The target was a LAGLIDADG homing endonuclease domain-containing protein from an unclassified Caudoviricetes virus, possibly just one domain of it. Its site was a helical surface rich in aromatic side chains, approached by an antibody Fv.

Target sequence: MERVIKTVSFFLKCQGAKDFSINQRNNILYVSCSDKKDAIRELYDFIRFDYNPYHKNVLIPTLKNDFLLSIEVKQ

Starting Fv: VH: EVQLQQSGPELVKPGASVKISCKASGYTFALSKINWVKQSPEKSLEWIGEMLPMIDGTTYNQNFKAKATLTVDQSSSTAYMQLKSLTSEDSAVYYCARINIGYGDRRRYAMDVWGTGTTVTVSS VL: DIQMTQSPASLSASVGATVTITCRTSENINGKLAWYQQRQGKSPQLLVYAASNLEDGVPSRFSGSGSGTQYSLKINSLQSEDVARYYCQHYDSITVTFGGGTQLEIK

A model of the two together, with the target as the first chain:
Amino acid sequence: MERVIKTVSFFLKCQGAKDFSINQRNNILYVSCSDKKDAIRELYDFIRFDYNPYHKNVLIPTLKNDFLLSIEVKQ
Amino acid sequence: EVQLQQSGPELVKPGASVKISCKASGYTFALSKINWVKQSPEKSLEWIGEMLPMIDGTTYNQNFKAKATLTVDQSSSTAYMQLKSLTSEDSAVYYCARINIGYGDRRRYAMDVWGTGTTVTVSS
Amino acid sequence: DIQMTQSPASLSASVGATVTITCRTSENINGKLAWYQQRQGKSPQLLVYAASNLEDGVPSRFSGSGSGTQYSLKINSLQSEDVARYYCQHYDSITVTFGGGTQLEIK
């Protein structure tokens, strides 16, 4: 879980996001960001197309809206 | 301007190792994957592996798992490939190439910037 | 692993001609195919990505097409500067496969 949080934070910072939050509830991360356009959608794509291929699809991202993503960590 | 500058030519003996560098400039290094490609004297291209610096992740062509090791130094925006136990069959030009981490499938599936190339010659 | 069969291996054509290079795959790759040009002594350069999208700065006489298991690179109005080696490439976010290459000459 901690590695996933660090990766998400680093990704958002690399996209230029300055005001975002990552809240964990059990095995689910809720990621919100409204200060950088498309940051949440780009994170959603990063998990699906770049992160998961390396890690055998252990993350299940769900795009809630343009500003909110949930990430379920399997196993 | 986006550039991948590779280290200079290597002339080495059989059994030795070499470490090739690929320095990125002109873009945010963490927002890319660095691929390594071998071009034989016969001009065939073989994919060696991919490095995703953001997660320190690697994927290798099975044929190169025992030959190549991919590493990265994010602070210097530099990717490295080490080739070990060199033989004459490893004599080739080696390229690094970038695939962007980005929006949508189209951009991710192409190497849009290639390095300058590094010639490795293994003398017999 | 996906097998990539690129044809022809070599090609000679006159300035002004139209030429076509093909790439066949062993299974459906859903358009995840790119084309590269490599001039003598230079690094490869991207021409086409996602089967049919022309990279910025590439002359419009180049075009890509195809779907499923068969893809083509077409060069209209062939120019002398198009003398190069051409490669197709597939990438599925895990592995990369290259075609065998096509050497284009002007005659």

All structures and effects on binding came from prediction, and none was measured. Residues are numbered sequentially along each chain, not by an antibody scheme. Each round altered the baseline, the best design so far.

## Round 1: Lys33 and Thr59

The heavy-chain swaps K33R and T59R came together. Lys33, in CDR-H1, had formed a salt bridge with target Asp50, while Thr59, in CDR-H2, had grazed target Tyr54. The complex was predicted to form more readily, and both swaps entered the baseline.

Arg33 kept the bridge and added a hydrogen bond to the target's Phe49 backbone, and Arg59 lay against Tyr54. Arginine's reach and broad guanidinium group could have helped at either position.

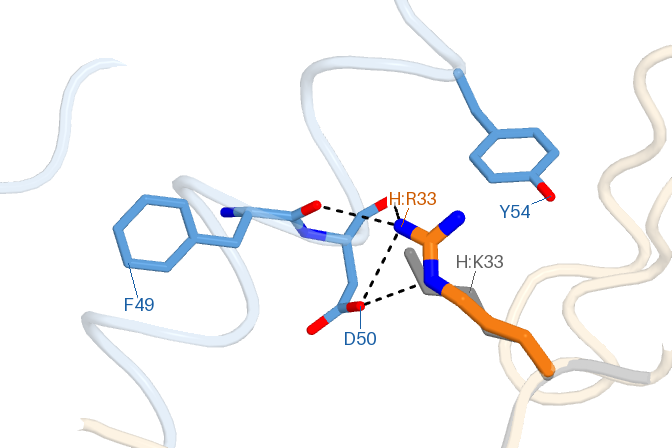
Heavy-chain K33R near target Phe49, Asp50 and Tyr54, with the old side chain gray, the new one orange and the target blue. Each close-up shows one of several predicted models, with close polar atoms joined by dashes; the text follows the consensus of the predictions, so the two can differ.

## Round 2: Ile55 and Ile101

Heavy-chain I55A and I101F replaced two isoleucines. Ile55, in CDR-H2, had rested on target Tyr51 and Tyr54, and Ile101, in CDR-H3, on target Phe46 and Asp50. In the model, the variant appeared far worse at binding.

Ala55 met the target's Phe46, Tyr51 and His55 but left Tyr54, and Phe101 only brushed Gln15. Either shrinking one side chain or enlarging the other may have spoiled the fit.

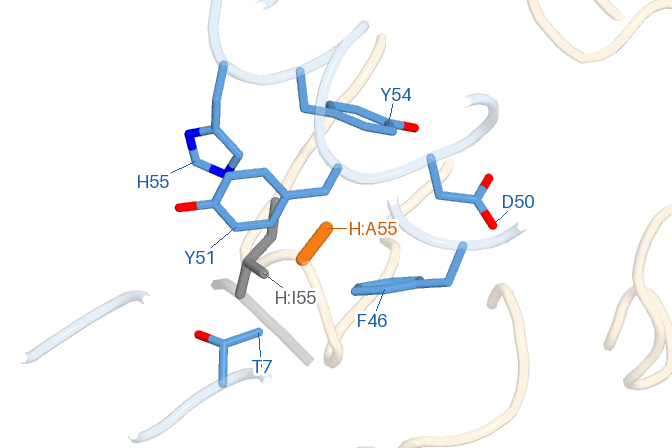
Heavy-chain I55A among target Phe46, Tyr51, Tyr54 and His55.

## Round 3: Arg33 and Ser93

Heavy-chain R33P accompanied light-chain S93K. Arg33 had engaged target Phe49 and Asp50, while Ser93, in CDR-L3, had skimmed target Pro53. The calculation suggested much poorer binding.

No reliable pose emerged. Proline cannot form a salt bridge and restricts the backbone, a plausible cause, although Lys93 may have contributed.

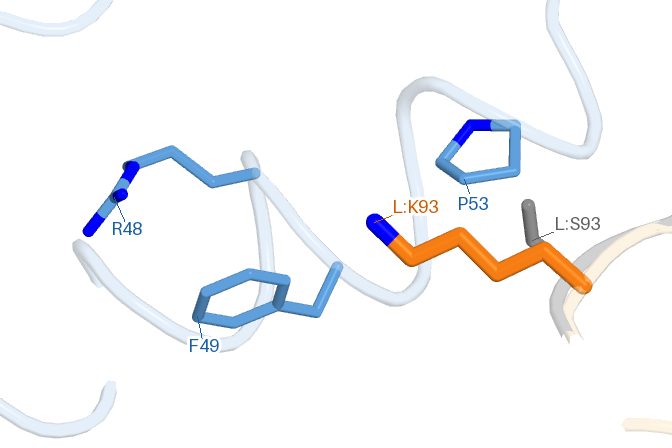
Light-chain S93K near target Arg48, Phe49 and Pro53.

## Round 4: Glu50

Heavy-chain E50H changed a CDR-H2 glutamate that had hydrogen-bonded to target Tyr54. Its predicted effect on binding was unfavorable.

His50 kept that bond, and heavy-chain Arg59 gained one to the target's Pro53 backbone, so the contacts did not explain the decline. A carboxylate may simply be the better partner for a tyrosine hydroxyl.

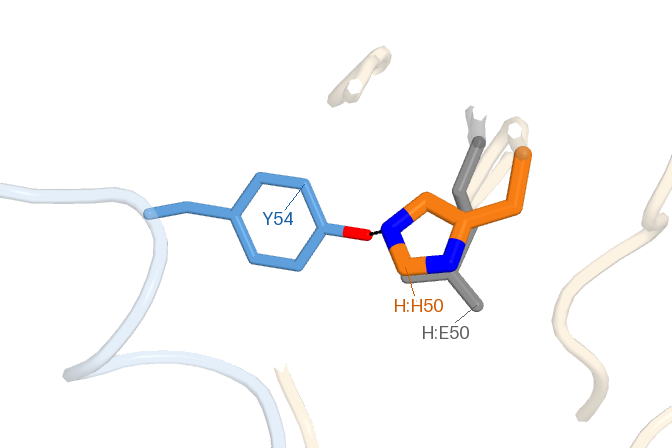
Heavy-chain E50H beside target Tyr54.

## Round 5: Tyr109

Heavy-chain Y109F removed the hydroxyl from a CDR-H3 residue that had made slight contact with target Phe49. Predicted binding rose, and the swap joined the baseline.

Phe109 had no lasting target contact. However, heavy-chain Arg108 now pressed against target Asp50, while heavy-chain Arg33 lost its packing there but kept its salt bridge. The benefit was probably indirect, through a resettling of the loop.

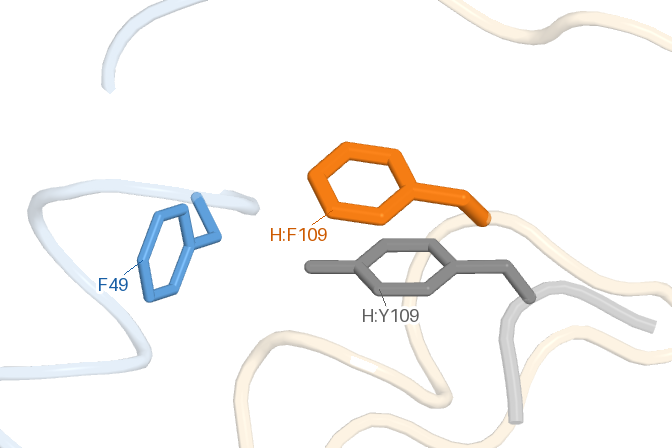
Heavy-chain Y109F near target Phe49.

## Round 6: Glu50 and Leu52

Heavy-chain E50L and L52G altered two CDR-H2 residues that had leaned on target Tyr54, Glu50 also through its hydrogen bond. The variant was expected to bind far less tightly than the baseline.

Neither replacement held a target contact, although heavy-chain Met54 gained one with Cys14. Leucine offers no side-chain hydrogen bond and glycine no side chain, so Tyr54 presumably lost both polar and nonpolar support.

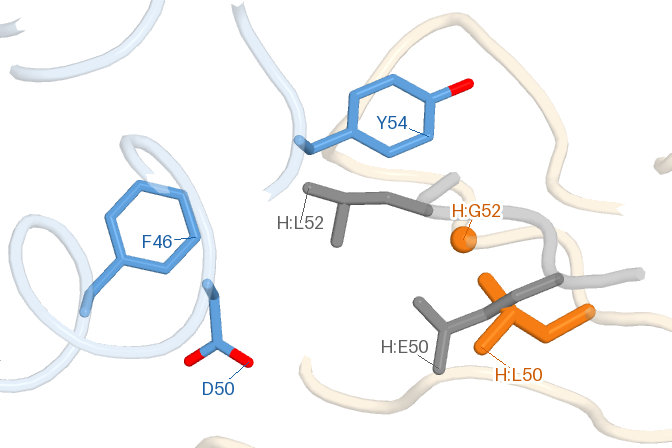
Heavy-chain L52G and E50L near target Phe46, Asp50 and Tyr54.

## Round 7: Arg33 and Gly57

Heavy-chain R33K restored the original lysine, alongside G57L in CDR-H2. Arg33 had bridged to target Asp50, and Gly57 had just reached target Tyr54. The complex was predicted to form less readily.

Lys33 preserved the bridge and Leu57 met the target's Tyr54 and His55, but heavy-chain Arg108 lost its packing on Asp50. Either the shorter cation or the loss of glycine's backbone freedom could have been responsible.

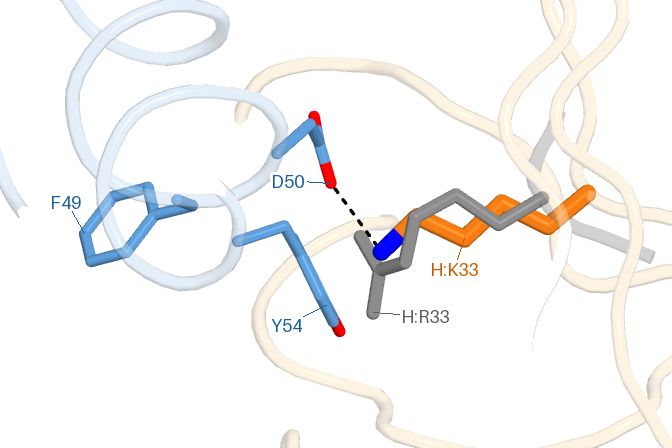
Heavy-chain R33K near target Phe49, Asp50 and Tyr54.

## Round 8: Ile55

Heavy-chain I55W enlarged a residue that had nestled against target Thr7, Tyr51 and Tyr54. This appeared to leave the modelled binder much worse at binding.

Trp55 reached the target's Thr7, Phe46, Asp50, Tyr51 and His55, but not Tyr54, which also lost packing from heavy-chain Glu50. Like alanine earlier, tryptophan had given up Tyr54, suggesting that shape mattered more than breadth of contact.

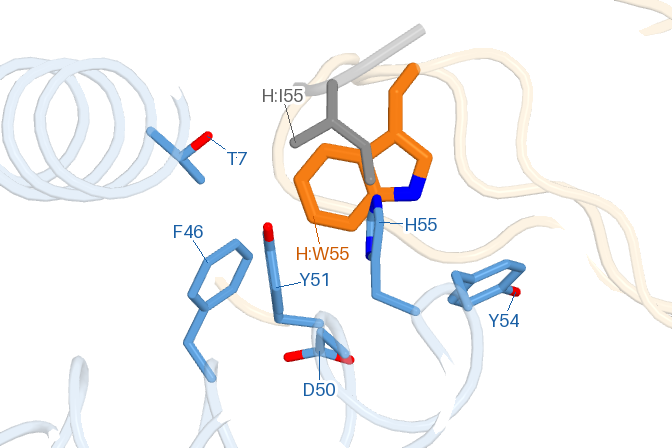
Heavy-chain I55W among target Thr7, Phe46, Tyr51, Tyr54 and His55.

## Round 9: Thr58 and Asp105

Heavy-chain T58V and D105E were conservative swaps. Thr58, in CDR-H2, had grazed target Tyr54, and Asp105, in CDR-H3, had rested on target Phe49. The calculation suggested better binding, and both were carried forward.

Val58 and Glu105 made the same contacts as their predecessors, leaving the gain unexplained. Glutamate's extra methylene might have suited the Phe49 ring, but neither swap was tried alone.

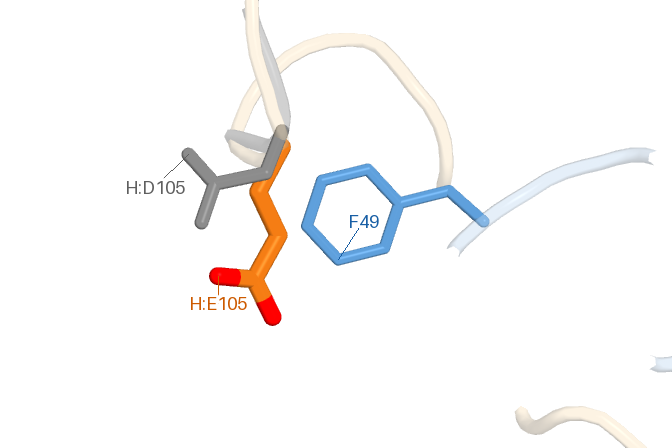
Heavy-chain D105E beside target Phe49.

## Round 10: Ile55 and Gly57

Heavy-chain I55F and G57I added bulk to CDR-H2, where Ile55 had contacted target Thr7, Tyr51 and Tyr54, and Gly57 had skimmed Tyr54. The computed effect on binding was strongly unfavorable.

Phe55 traded Tyr54 for the target's Phe46 and His55. Ile57 settled against Tyr54, but heavy-chain Glu50 lost both its hydrogen bond and its packing there. The larger pair probably displaced the loop.

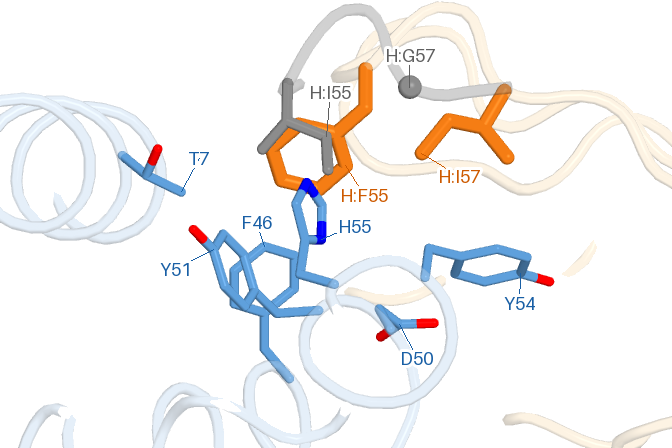
Heavy-chain I55F and G57I near target Phe46, Tyr51, Tyr54 and His55.

## Round 11: Leu31 and Gly104

Heavy-chain L31R came with G104S. Leu31, in CDR-H1, had covered target Phe11 and Cys14, while Gly104, in CDR-H3, had brushed target Asp45. Predicted binding dropped sharply.

Arg31 left that patch and hydrogen-bonded to target Gln15, and Ser104 made no persistent contact. The new bond seemingly could not replace hydrophobic burial, though serine may also have strained its loop.

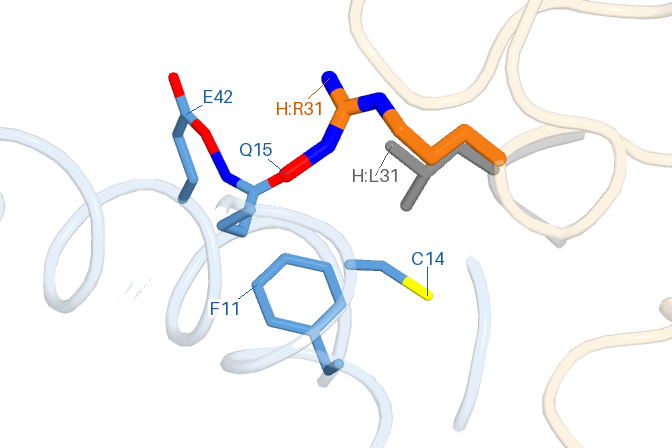
Heavy-chain L31R near target Phe11, Cys14, Gln15 and Glu42.

## Round 12: Arg33 and Arg59

Heavy-chain R33L and R59G replaced the arginines that had bridged to target Asp50 and lain against target Tyr54, respectively. The variant was expected to bind much less tightly than the baseline.

The model could not place it with confidence. As in round 3, position 33 had lost its charge, which pointed to the salt bridge without isolating it.

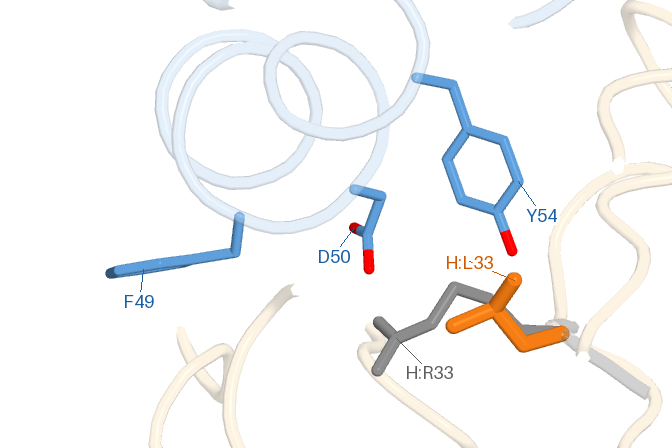
Heavy-chain R33L, overlaid on the baseline pose, near target Phe49, Asp50 and Tyr54.

## Round 13: Leu52 and Met54

Heavy-chain L52S and M54T introduced small polar residues into CDR-H2. Leu52 had touched target Tyr54, and Met54 had spanned target Thr7, Phe10, Phe11 and Phe46. The complex was predicted to form far less readily.

Ser52 still met Tyr54, but Thr54 retained only Phe10 and Phe46, and heavy-chain Ile55 shifted away from Thr7. The shorter side chains probably underfilled this hydrophobic surface.

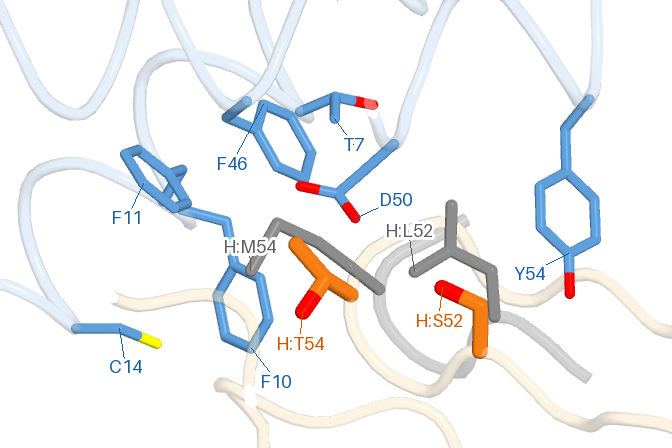
Heavy-chain M54T and L52S near target Thr7, Phe10, Phe11, Phe46 and Tyr54.

## Round 14: Leu52 and Arg108

Heavy-chain L52Y and R108Y introduced two tyrosines. Leu52 had adjoined target Tyr54, while Arg108, in CDR-H3, had contacted target Asp45 and Phe49 and formed a salt bridge with Asp50. In the model, the variant appeared far worse at binding.

No dependable pose was found. Crowding at position 52, the missing charge at 108, or both could account for this.

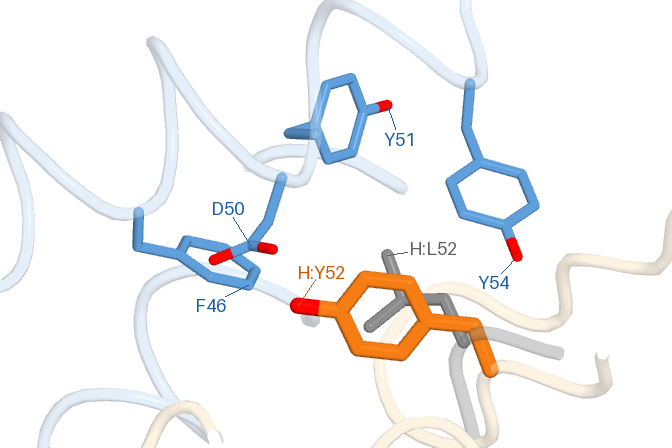
Heavy-chain L52Y near target Phe46, Asp50, Tyr51 and Tyr54.

## Round 15: Gly57 and Glu105

Heavy-chain G57M accompanied the reversion E105D. Gly57 had lightly touched target Tyr54, and Glu105 had rested on target Phe49. The calculation suggested much poorer binding.

Met57 reached the target's Tyr54 and His55, but Asp105 no longer held Phe49. Heavy-chain Glu50 lost its packing on Tyr54, and heavy-chain Met54 and Ile55 both left Thr7. Again, a side chain at 57 may have shifted CDR-H2, though it was never tested alone.

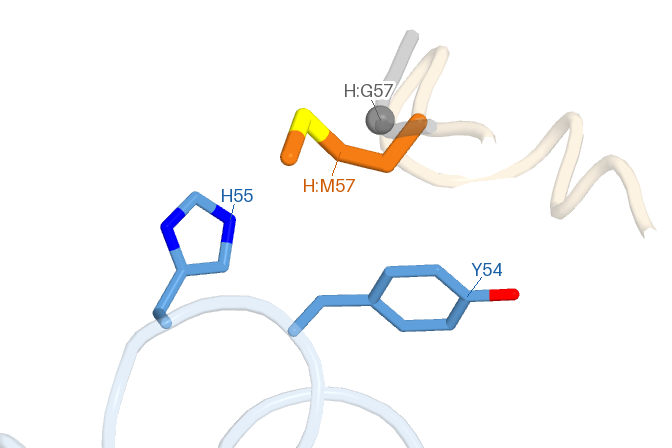
Heavy-chain G57M beside target Tyr54 and His55.

## Round 16: Leu31 and Gly104

Heavy-chain L31D was paired with G104S. Leu31 had sat on target Phe11 and Cys14, and Gly104 at the edge of target Asp45. The predicted effect on binding was strongly unfavorable.

The pose became uncertain. Like arginine, aspartate brought charge to a nonpolar patch, a likely penalty, but both variants also carried Ser104.

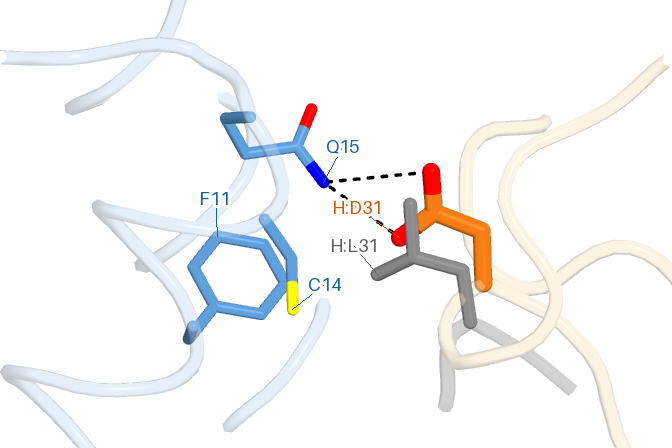
Heavy-chain L31D near target Phe11, Cys14 and Gln15.

## The resulting design

The best design was the baseline from round 9, carrying heavy-chain K33R, T58V, T59R, D105E and Y109F. It had a confidently modelled interface and was predicted to bind far better than the starting Fv.

Final Fv: VH: EVQLQQSGPELVKPGASVKISCKASGYTFALSRINWVKQSPEKSLEWIGEMLPMIDGVRYNQNFKAKATLTVDQSSSTAYMQLKSLTSEDSAVYYCARINIGYGERRRFAMDVWGTGTTVTVSS VL: DIQMTQSPASLSASVGATVTITCRTSENINGKLAWYQQRQGKSPQLLVYAASNLEDGVPSRFSGSGSGTQYSLKINSLQSEDVARYYCQHYDSITVTFGGGTQLEIK

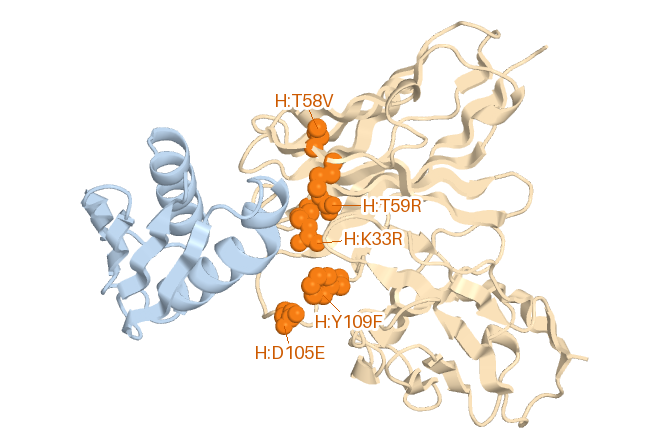
The whole final complex, with the target pale blue, the binder pale orange and side chains differing from the start as orange spheres.

The predictions favored positive charge at target Asp50, supplied by heavy-chain Arg33 and Arg108. They favored surrounding target Tyr54 with a hydrogen-bonding carboxylate, heavy-chain Glu50, and packing from heavy-chain Leu52, Ile55 and Arg59. The patch formed by target Phe10, Phe11, Cys14 and Phe46 suited nonpolar, nonaromatic side chains: heavy-chain Ala30, Leu31, Met54 and Ile101. Heavy-chain Glu105 on target Phe49 and light-chain Ser93 on target Pro53 completed the interface.

The predictions argued against a bulky ring at heavy-chain position 55 and histidine at 50. With less certainty, because the swaps were paired, they also disfavored charge at heavy-chain 31, neutral residues at 33 or 108, shorter side chains at 52, 54 or 55, rings at 52 or 101, and replacing the glycines at 57 and 104. Extra contacts seemed of little value when they disturbed the fit around target Asp50 and Tyr54.